Biochemist: The target is a SnoaL-like domain-containing protein from Halobacteria: MSDTAESVVEDYYDALRRGDPLERYFLEDASTVKFGISEALFGYDAVADALRSQTETTEDWTVESDRLTVAEDDECATFADEVTMAWTDSEDGTERRFETRWSGTLVRRETPDGDSSTDPTDGPAWLFRTMHVSTADSL

The starting antibody Fv, numbered sequentially along its heavy (H:) and light (L:) chains, is: VH: EVQLVESGAEVKKPGSSVKVSCKASGKNFRPFLISWVRQAPGQGLEWMGRIIVEYGDTRYAQKFQGRVTITADESTSTAYMELSSLRSEDTAVYYCAYAKKFFKSDTFLYWGQGTTVTVSS VL: QSALTQPASVSGSLGQSVTISCTGTSSLIGDDNYVSWYQQHPGKAPNLMIYDIYRHEGVSNRFSGSKSGNTASLTISGLQAEDEADYYCSSTDDDDLLVFGGGTKLTVL

Structure prediction before any mutation:
């Protein structure tokens, strides 16, 4: 079980590589936000729906983390990374590849009684509250 | 989203064969995993087999081994299921389904409308 | 009988919750097996509802999946009349052979 914010980010990349469902990594709250290369998703329900669609329509992911940087406090963490990622659209065979920049915030998962948990069956120890994925353009 | 359109209903005599088609939407059929599932009147779902189109790789349920042949034609984006030596108990609705594999398990994301096959003398 | 065992029927009242079980061996219901759940209304093709513990895109959050030991469960909360249907679980074994449960008829009272 991963109990640091950094290890949760690495677990998220592994889940992406395996084609595993991803919504479990996100805070179930109206304040949760994900910006993807082509999407802006406000609120957990929108984020989860988009992630389910992504899981169901993509395969053969590669994810190369080049510069993961994580700052962790007791209840909050931030991360940034440069990620080269690629996948295949499973419904038409189109291959896509992007050199991306990632950043975001995580919060510590709370148990039903408000305590932090390290039990792997309870899910990730940290949850994304915000995530931003973009590609660079030239000036 | 993939749409699957199956061929029309068929009435067959015992001992004959039936070939049901399943045409998929989209331009590239190669990455598809197509399964065939049947349902006799008032009965549950029964998996028959599947094909991985890219490799032509097939697996069949033991009950149908030797009687079922599943094929695919990339140029027409169509999968076929042929069941031979038909018996009255083969009367059923035959579905094709587009599957995605999660770990070792196939999950049927999209289903055809079903093809009724009636076997009677 | 199927290697995946479901009750033949379950019932619940409007607005209540119901749980449908699917029991098999560890080779069919384990960490590496996604048990899927399909809803089928009379005369219609089945529709995917749940794979493992995750909702299929577009499925109401009244539907949830869980797994414990050799049992997978489908729970439907806030029962509505349109939930009356047949429900099937499925899994794929280590030989790449798919198995459906026998099906469960849900009656909404």
């Amino acid at each position: 079980m991963s109990d640091t914010a950094e290890s949760v980010v690495e677990d998220y990349y592994d889940a992406l590589r395996r084609g595993d469902p991803l919504e479990r990594y996100f805070l179930e709250d109206a304040s949760t936000v994900k910006f993807g290369i082509s999407e802006a998703l406000f609120g957990y329900d929108a984020v989860a729906d988009a992630l389910r669609s992504q899981t169901e329509t993509t395969e053969d992911w590669t994810v190369e983390s080049d510069r993961l940087t994580v700052a962790e406090d007791d209840e909050c963490a931030t991360f940034a990374d440069e990620v080269t990622m690629a996948w295949t659209d499973s419904e038409d065979g189109t291959e896509r590849r992007f050199e991306t920049r990632w950043s975001g915030t995580l919060v510590r998962r709370e148990t039903p009684d408000g305590d932090s948990s390290t039990d792997p069956t309870d899910g990730p120890a940290w949850l994304f509250r915000t995530m931003h994925v973009s590609t660079a353009d030239s000036l | 989203e993939v749409q699957l359109v199956e061929s029309g209903a068929e009435v067959k005599k015992p001992g004959s064969s039936v070939k049901v088609s399943c045409k998929a939407s989209g331009k590239n059929f190669r990455p598809f995993l197509i399964s065939w599932v049947r349902q006799a009147p008032g009965q549950g779902l029964e998996w028959m087999g599947r094909i991985i189109v890219e490799y032509g790789d097939t697996r069949y349920a033991q009950k149908f081994q030797g009687r079922v042949t599943i094929t695919a034609d990339e140029s027409t984006s169509t999968a076929y299921m042929e069941l031979s030596s038909l018996r009255s108990e083969d009367t059923a609705v035959y579905y094709c389904a587009y599957a995605k594999k999660f770990f070792k398990s196939d999950t049927f994301l999209y289903w055809g409308q079903g093809t009724t096959v009636t076997v009677s003398s | 009988q199927s290697a995946l065992t479901q009750p033949a029927s379950v019932s619940g009242s409007l607005g209540q919750s119901v749980t449908i079980s699917c029991t098999g061996t560890s080779s069919l219901i384990g960490d590496d097996n996604y048990v899927s759940w399909y809803q089928q209304h009379p005369g219609k093709a089945p529709n995917l509802m749940i794979y493992d513990i995750y909702r299929h895109e577009g499925v109401s959050n009244r539907f949830s999946g869980s797994k414990s030991g050799n049992t997978a469960s489908l729970t439907i909360s806030g029962l509505q009349a349109e939930d009356e249907a047949d429900y099937y679980c499925s899994s794929t074994d280590d030989d790449d052979l798919l198995v459906f449960g026998g099906g469960t008829k849900l009656t909404v009272l």

Structural biologist: All structures and binding outcomes here are computed predictions, not measurements.

Biochemist: With the start as our reference, how should H:K100H/L:Y54F rank?

Structural biologist: Far below it in predicted binding. H:Lys100 lies against target Glu56 and hydrogen-bonds to the Thr58 backbone, while L:Tyr54 rests on target Pro21. Histidine may lack lysine's reach, but the variant cannot be placed reliably, and either substitution could be responsible.

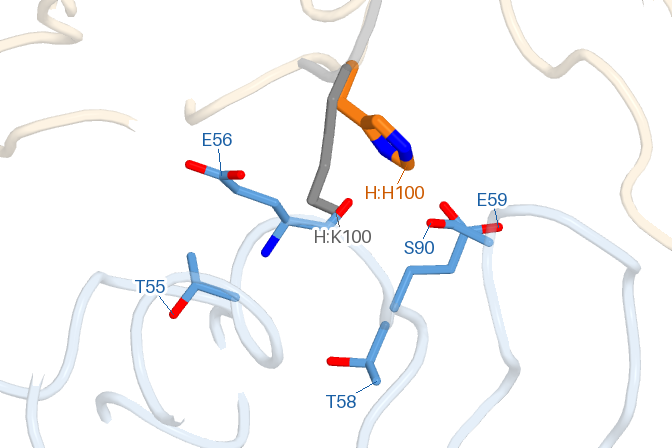
H:K100H overlaid on the reference pose near target Glu56 and Thr58, with the old side chain gray, the new one orange and target residues blue. Throughout, dashed lines are the polar contacts of just the one model drawn; the discussion ignores those that don't recur across predictions.

Biochemist: Gain, loss or no change from H:F102N/L:R55Q?

Structural biologist: A large predicted loss. H:Phe102 only grazes target Thr55, whereas L:Arg55 packs against target Arg52 despite their like charges and bonds to it through its own backbone. Both replacements offer less packing surface, which may matter, though no dependable pose emerges.

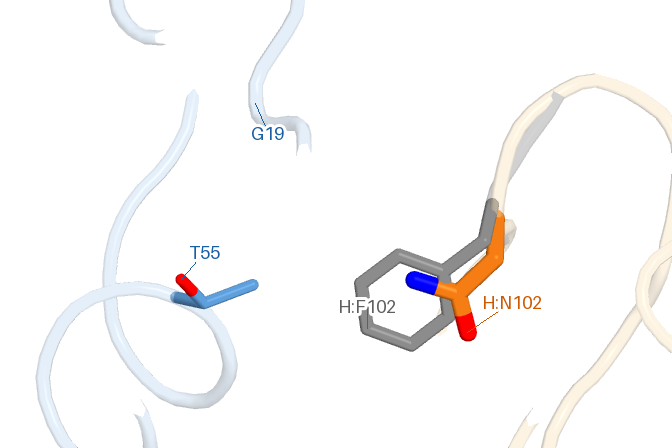
H:F102N overlaid on the reference pose, with target Gly19 and Thr55.

Biochemist: Is H:K100L/L:E57Y better, worse or a tie?

Structural biologist: Worse, by prediction, and the binder sits differently. H:Leu100 meets target Pro21 and Arg24 instead of Glu56 and Thr58. L:Tyr57 leaves the glutamate's site at target Arg52, Ser53 and Glu56 for one including Arg18, Glu59 and Trp61. Leucine cannot make lysine's side-chain hydrogen bond, so an anchor may be missing.

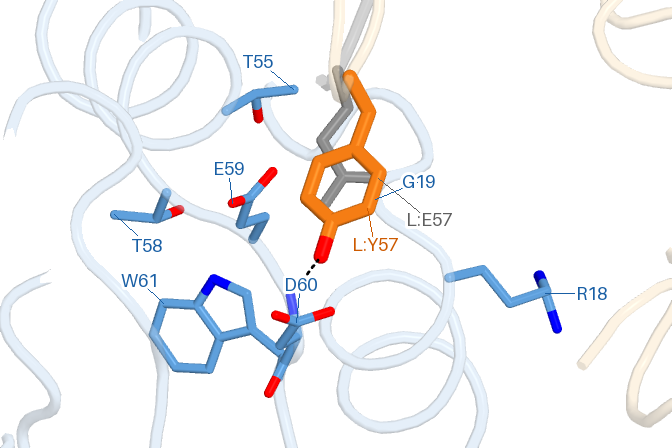
L:E57Y with the old binder overlaid on the new pose, near target Arg18, Glu59, Asp60 and Trp61.

Biochemist: Does H:Y110H/L:R55D hold the target more tightly?

Structural biologist: Seemingly not; its modelled grip loosens. H:Tyr110 hydrogen-bonds to target Glu91, which the shorter histidine hardly reaches, and the backbone bond from H:Glu1 to that residue also goes. L:Asp55 keeps the backbone bond to target Arg52 but loses the packing, and forms no salt bridge despite its opposite charge.

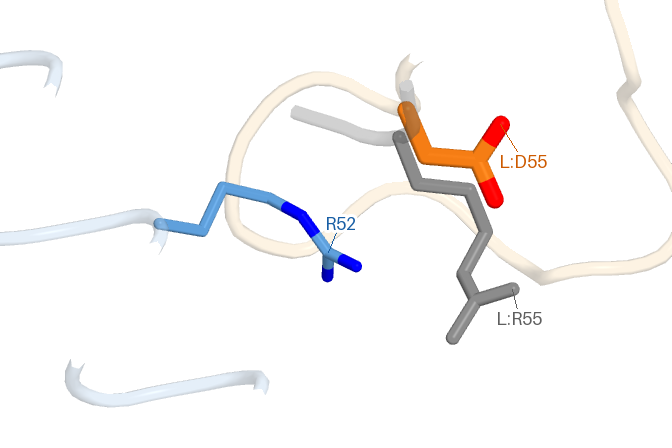
L:R55D beside target Arg52.

Biochemist: Where does H:P31K/H:F103R/L:H56R rank?

Structural biologist: Above the reference in predicted binding, so all three carry forward as the new reference. H:Phe103 has no steady partner, but arginine there forms a salt bridge with target Asp20, although target Arg18 is close. H:Lys31 loses proline's faint contacts, and L:Arg56 gives up histidine's hydrogen bond and packing with target Glu56.

Nearby, H:Lys27 now rests on target Asp92. H:Asn28 trades its bond to the Asp92 backbone for bonds to the backbones of target Ser90 and Glu91, while H:Tyr98 loses its bond to Ser90. The salt bridge and rearranged loop contacts plausibly outweigh the losses, but no substitution is isolated.

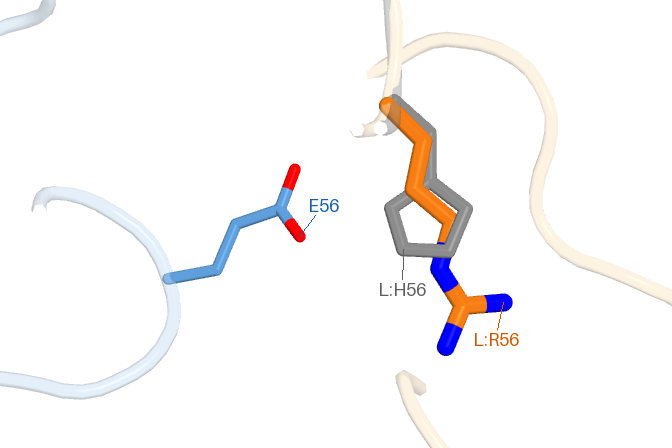
L:H56R beside target Glu56.

Biochemist: Gain, loss or no change from H:Y110W/L:R55V?

Structural biologist: A large computed loss. H:Trp110 loses tyrosine's hydrogen bond and packing with target Glu91, perhaps because it is bulkier and lacks the hydroxyl. L:Val55 retains only the backbone bond to target Arg52, and seems too short to lie along it.

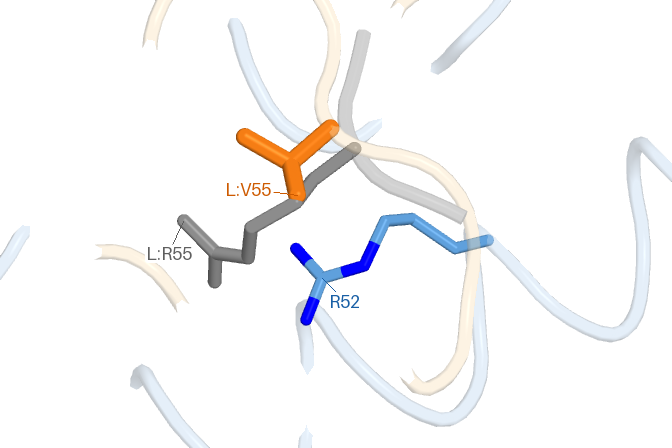
L:R55V beside target Arg52.

Biochemist: How would you tag H:N28S/H:F102Y/L:Y54R: better, worse or tie?

Structural biologist: Far worse, as predicted. In the reference, H:Asn28 fits along the target loop from Ser90 to Gly93, H:Phe102 against target Thr55, and L:Tyr54 against target Pro21. Shortening the first, adding a hydroxyl to the second and charging the third could each disturb that fit, but the variant's placement is too uncertain to tell.

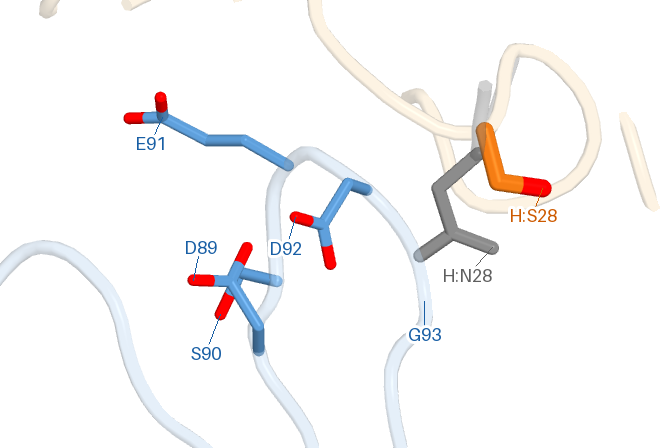
H:N28S overlaid on the reference pose, with target Asp89 through Gly93.

Biochemist: Does H:L109I/L:Y54F/L:R55E tighten the hold?

Structural biologist: Seemingly not; the predicted hold is much weaker. H:Ile109 loses leucine's slight touch on target Glu56. L:Phe54 keeps target Pro21 and adds Arg24, and L:Glu55 forms a salt bridge with target Arg52. That glutamate also approaches target Glu23, so repulsion may offset the bridge, but the contacts don't fully explain so large a drop.

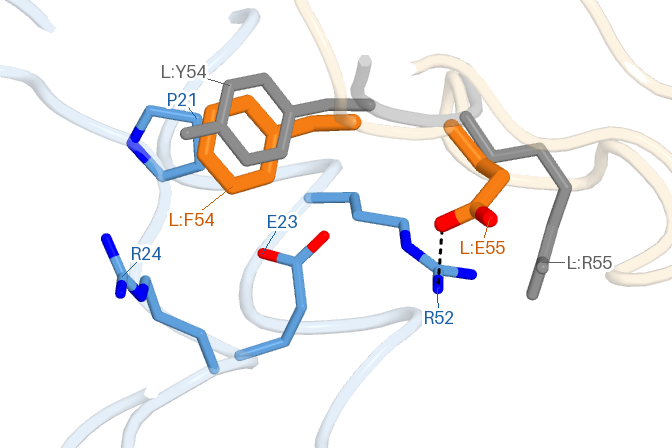
L:R55E and L:Y54F with target Pro21, Glu23, Arg24 and Arg52.

Biochemist: How should H:R103E/H:Y110K/L:Y54N rank?

Structural biologist: Far below the reference, by prediction. H:Glu103 puts a negative charge beside target Asp20, replacing the salt bridge with likely repulsion. H:Lys110 fails to engage target Glu91 despite its complementary charge, while L:Asn54 still meets target Pro21. H:Lys100 also shifts, losing its packing on target Glu56 and gaining a bond to the Thr55 backbone.

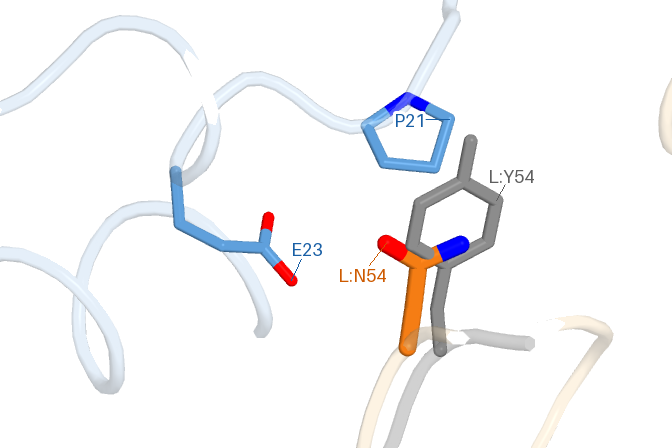
L:Y54N with target Pro21 and Glu23.

Biochemist: Is H:N28P/L:Y54L/L:R55D a gain, a loss or no change?

Structural biologist: A large predicted loss, with no trustworthy pose. Proline has neither the backbone NH nor the side-chain amide of H:Asn28, so it probably cannot reproduce the bonding to target Ser90 and Glu91. The light chain simultaneously loses the aromatic ring on target Pro21 and the long side chain against Arg52.

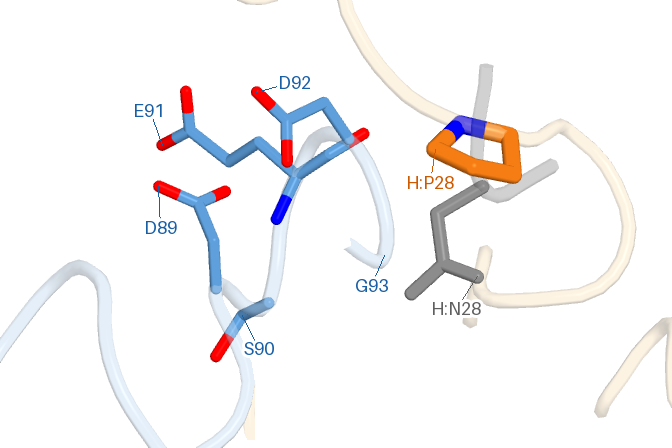
H:N28P overlaid on the reference pose, with target Asp89 through Gly93.

Biochemist: Better, worse or tie for L:Y34H/L:R55Q?

Structural biologist: Much worse in the predictions. L:Tyr34 brushes target Asp20 and Pro21, and histidine loses that touch. L:Gln55 keeps the packing and backbone bond with target Arg52, and even adds a hydrogen bond. These contacts leave the size of the loss unexplained.

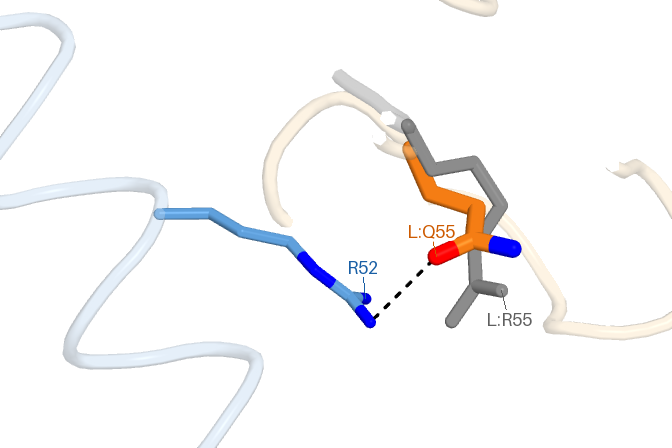
L:R55Q beside target Arg52.

Biochemist: Does H:K27G/L:E57Y hold on more tightly?

Structural biologist: Seemingly not; its modelled grip stays similar, and the reference stands. L:Tyr57 preserves the contacts with target Arg52, Ser53 and Glu56 and adds packing on Asp49. H:Gly27 exchanges packing on target Asp92 for a backbone bond to Glu91, while H:Asn28 loses both hydrogen bonds and H:Val2 its packing. A light-chain gain may be cancelling a heavy-chain loss.

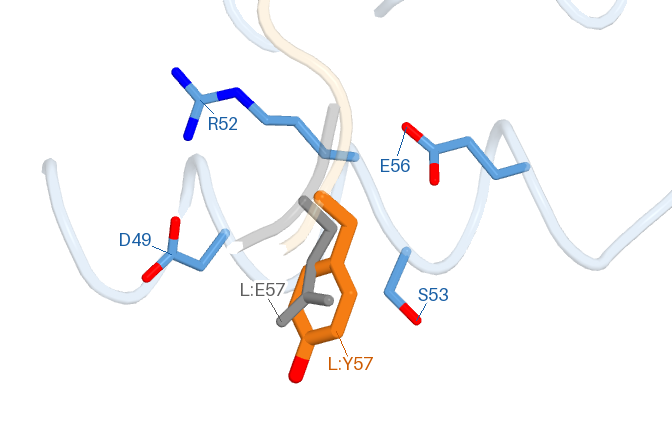
L:E57Y with target Asp49, Arg52, Ser53 and Glu56.

Biochemist: Where does H:N28T/H:F32Y stand against the reference?

Structural biologist: Below it in predicted binding. H:Thr28 still bonds to the target Ser90 backbone, but packs only against Asp92 and Gly93 and loses the backbone bond to Glu91. H:Tyr32 turns phenylalanine's faint contact into a hydrogen bond to the target Glu91 backbone. That apparently fails to compensate, perhaps because branched threonine fits the loop less fully.

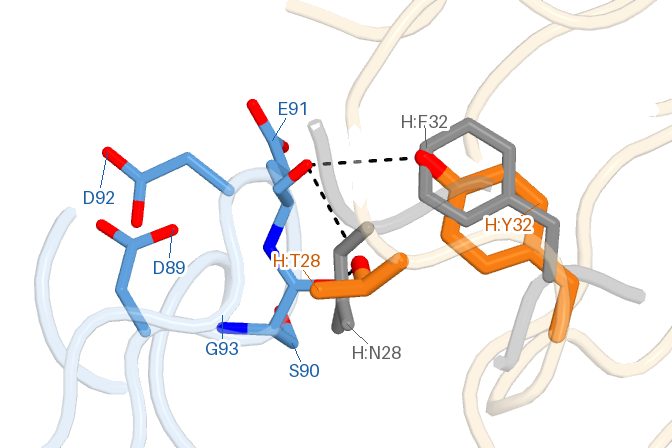
H:N28T and H:F32Y with target Asp89 through Gly93.

Biochemist: Gain, loss or no change from H:K100I/H:F102Y/H:Y110F?

Structural biologist: A large computed loss. Isoleucine lacks the amine H:Lys100 offers the target Thr58 backbone, and phenylalanine lacks the hydroxyl H:Tyr110 offers target Glu91. The ring against target Thr55 also gains a hydroxyl. Losing polar anchors is a plausible cause, though there is no reliable structure to check.

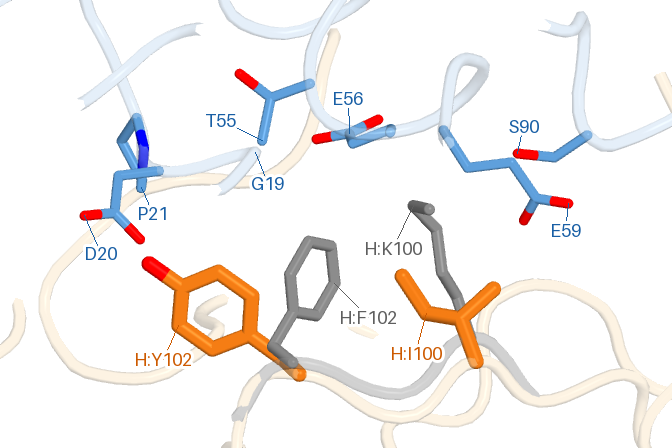
H:K100I and H:F102Y overlaid on the reference pose, near target Asp20, Thr55, Glu56 and Glu59.

Biochemist: Which tag fits H:K27Y/H:N28Q: better, worse or tie?

Structural biologist: Worse, by a wide predicted margin. H:Tyr27 rests on target Asp92 as lysine does, but H:Gln28 loses asparagine's hydrogen bonds and touches only target Gly93. Glutamine carries the same amide one carbon farther out, which suggests that this loop is sensitive to length.

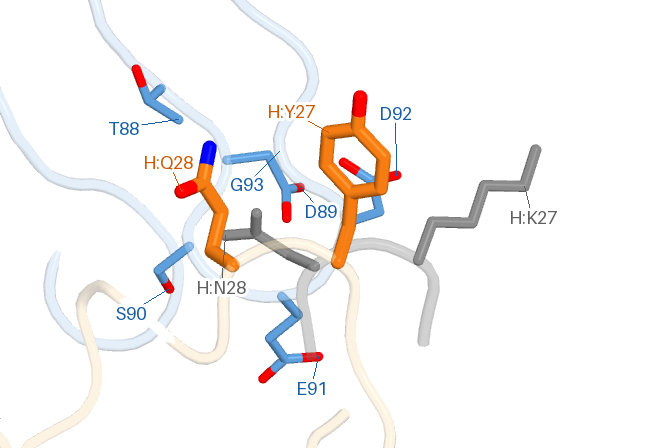
H:N28Q and H:K27Y with target Thr88 through Gly93.

Biochemist: Does L:E57Y/L:L97T grip the target more tightly?

Structural biologist: Seemingly yes; predicted binding improves, and both substitutions carry forward. L:Tyr57 again adds target Asp49 to the packing on Arg52 and Ser53 and keeps its backbone bond to Glu56. A neutral ring plausibly suits this partly acidic helix better than glutamate does. Neither leucine nor threonine at L:97 has a steady target contact, but an indirect contribution remains possible.

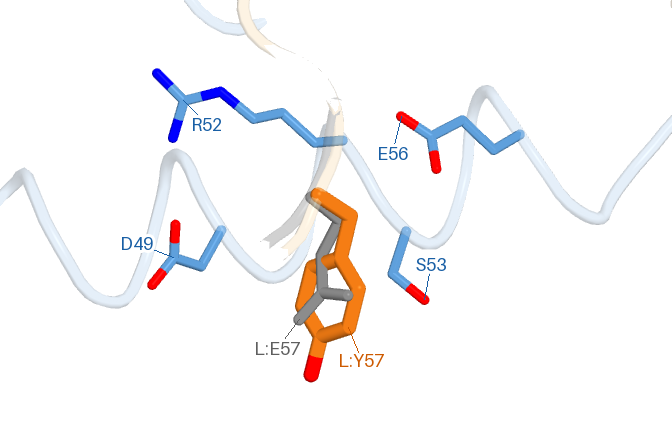
L:E57Y beside target Asp49, Arg52, Ser53 and Glu56.

Biochemist: Which design is best overall?

Structural biologist: The one from that step, carrying H:P31K/H:F103R/L:H56R/L:E57Y/L:L97T. Its interface is confidently modelled, and its predicted binding is far better than the start's. Its sequence is: VH: EVQLVESGAEVKKPGSSVKVSCKASGKNFRKFLISWVRQAPGQGLEWMGRIIVEYGDTRYAQKFQGRVTITADESTSTAYMELSSLRSEDTAVYYCAYAKKFRKSDTFLYWGQGTTVTVSS VL: QSALTQPASVSGSLGQSVTISCTGTSSLIGDDNYVSWYQQHPGKAPNLMIYDIYRRYGVSNRFSGSKSGNTASLTISGLQAEDEADYYCSSTDDDDTLVFGGGTKLTVL

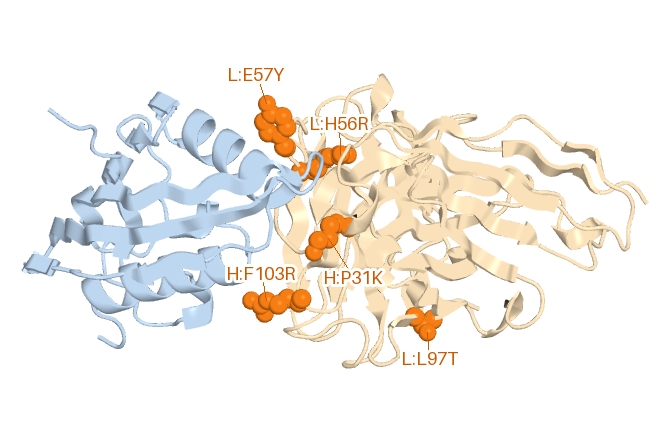
The final complex, with the target pale blue, the binder pale orange and side chains that differ from the start as orange spheres.

Biochemist: What does this target want from a binder?

Structural biologist: At the target's Ser90 to Gly93 loop, the predictions favor well-placed hydrogen bonds, from the short amide of H:Asn28 and the hydroxyl of H:Tyr110, with H:Lys27 packed alongside. Around target Thr55 to Thr58, they favor the long donor H:Lys100 and the rings of H:Phe102 and L:Tyr51, the latter hydrogen-bonded to target Glu56. The helix around target Arg52 suits the broad ring of L:Tyr57 and the long side chain of L:Arg55. Target Asp20 pairs with the positive H:Arg103, and target Pro21 with the aromatic L:Tyr54 and L:Tyr34.

They argue against acidic side chains near target Asp20 or Glu23, and against choosing by charge alone. Every variant replacing H:Asn28, H:Lys100, H:Phe102, H:Tyr110, L:Tyr54 or L:Arg55 ranks lower, so the predictions favor keeping these, although each step combines substitutions and their separate costs remain uncertain.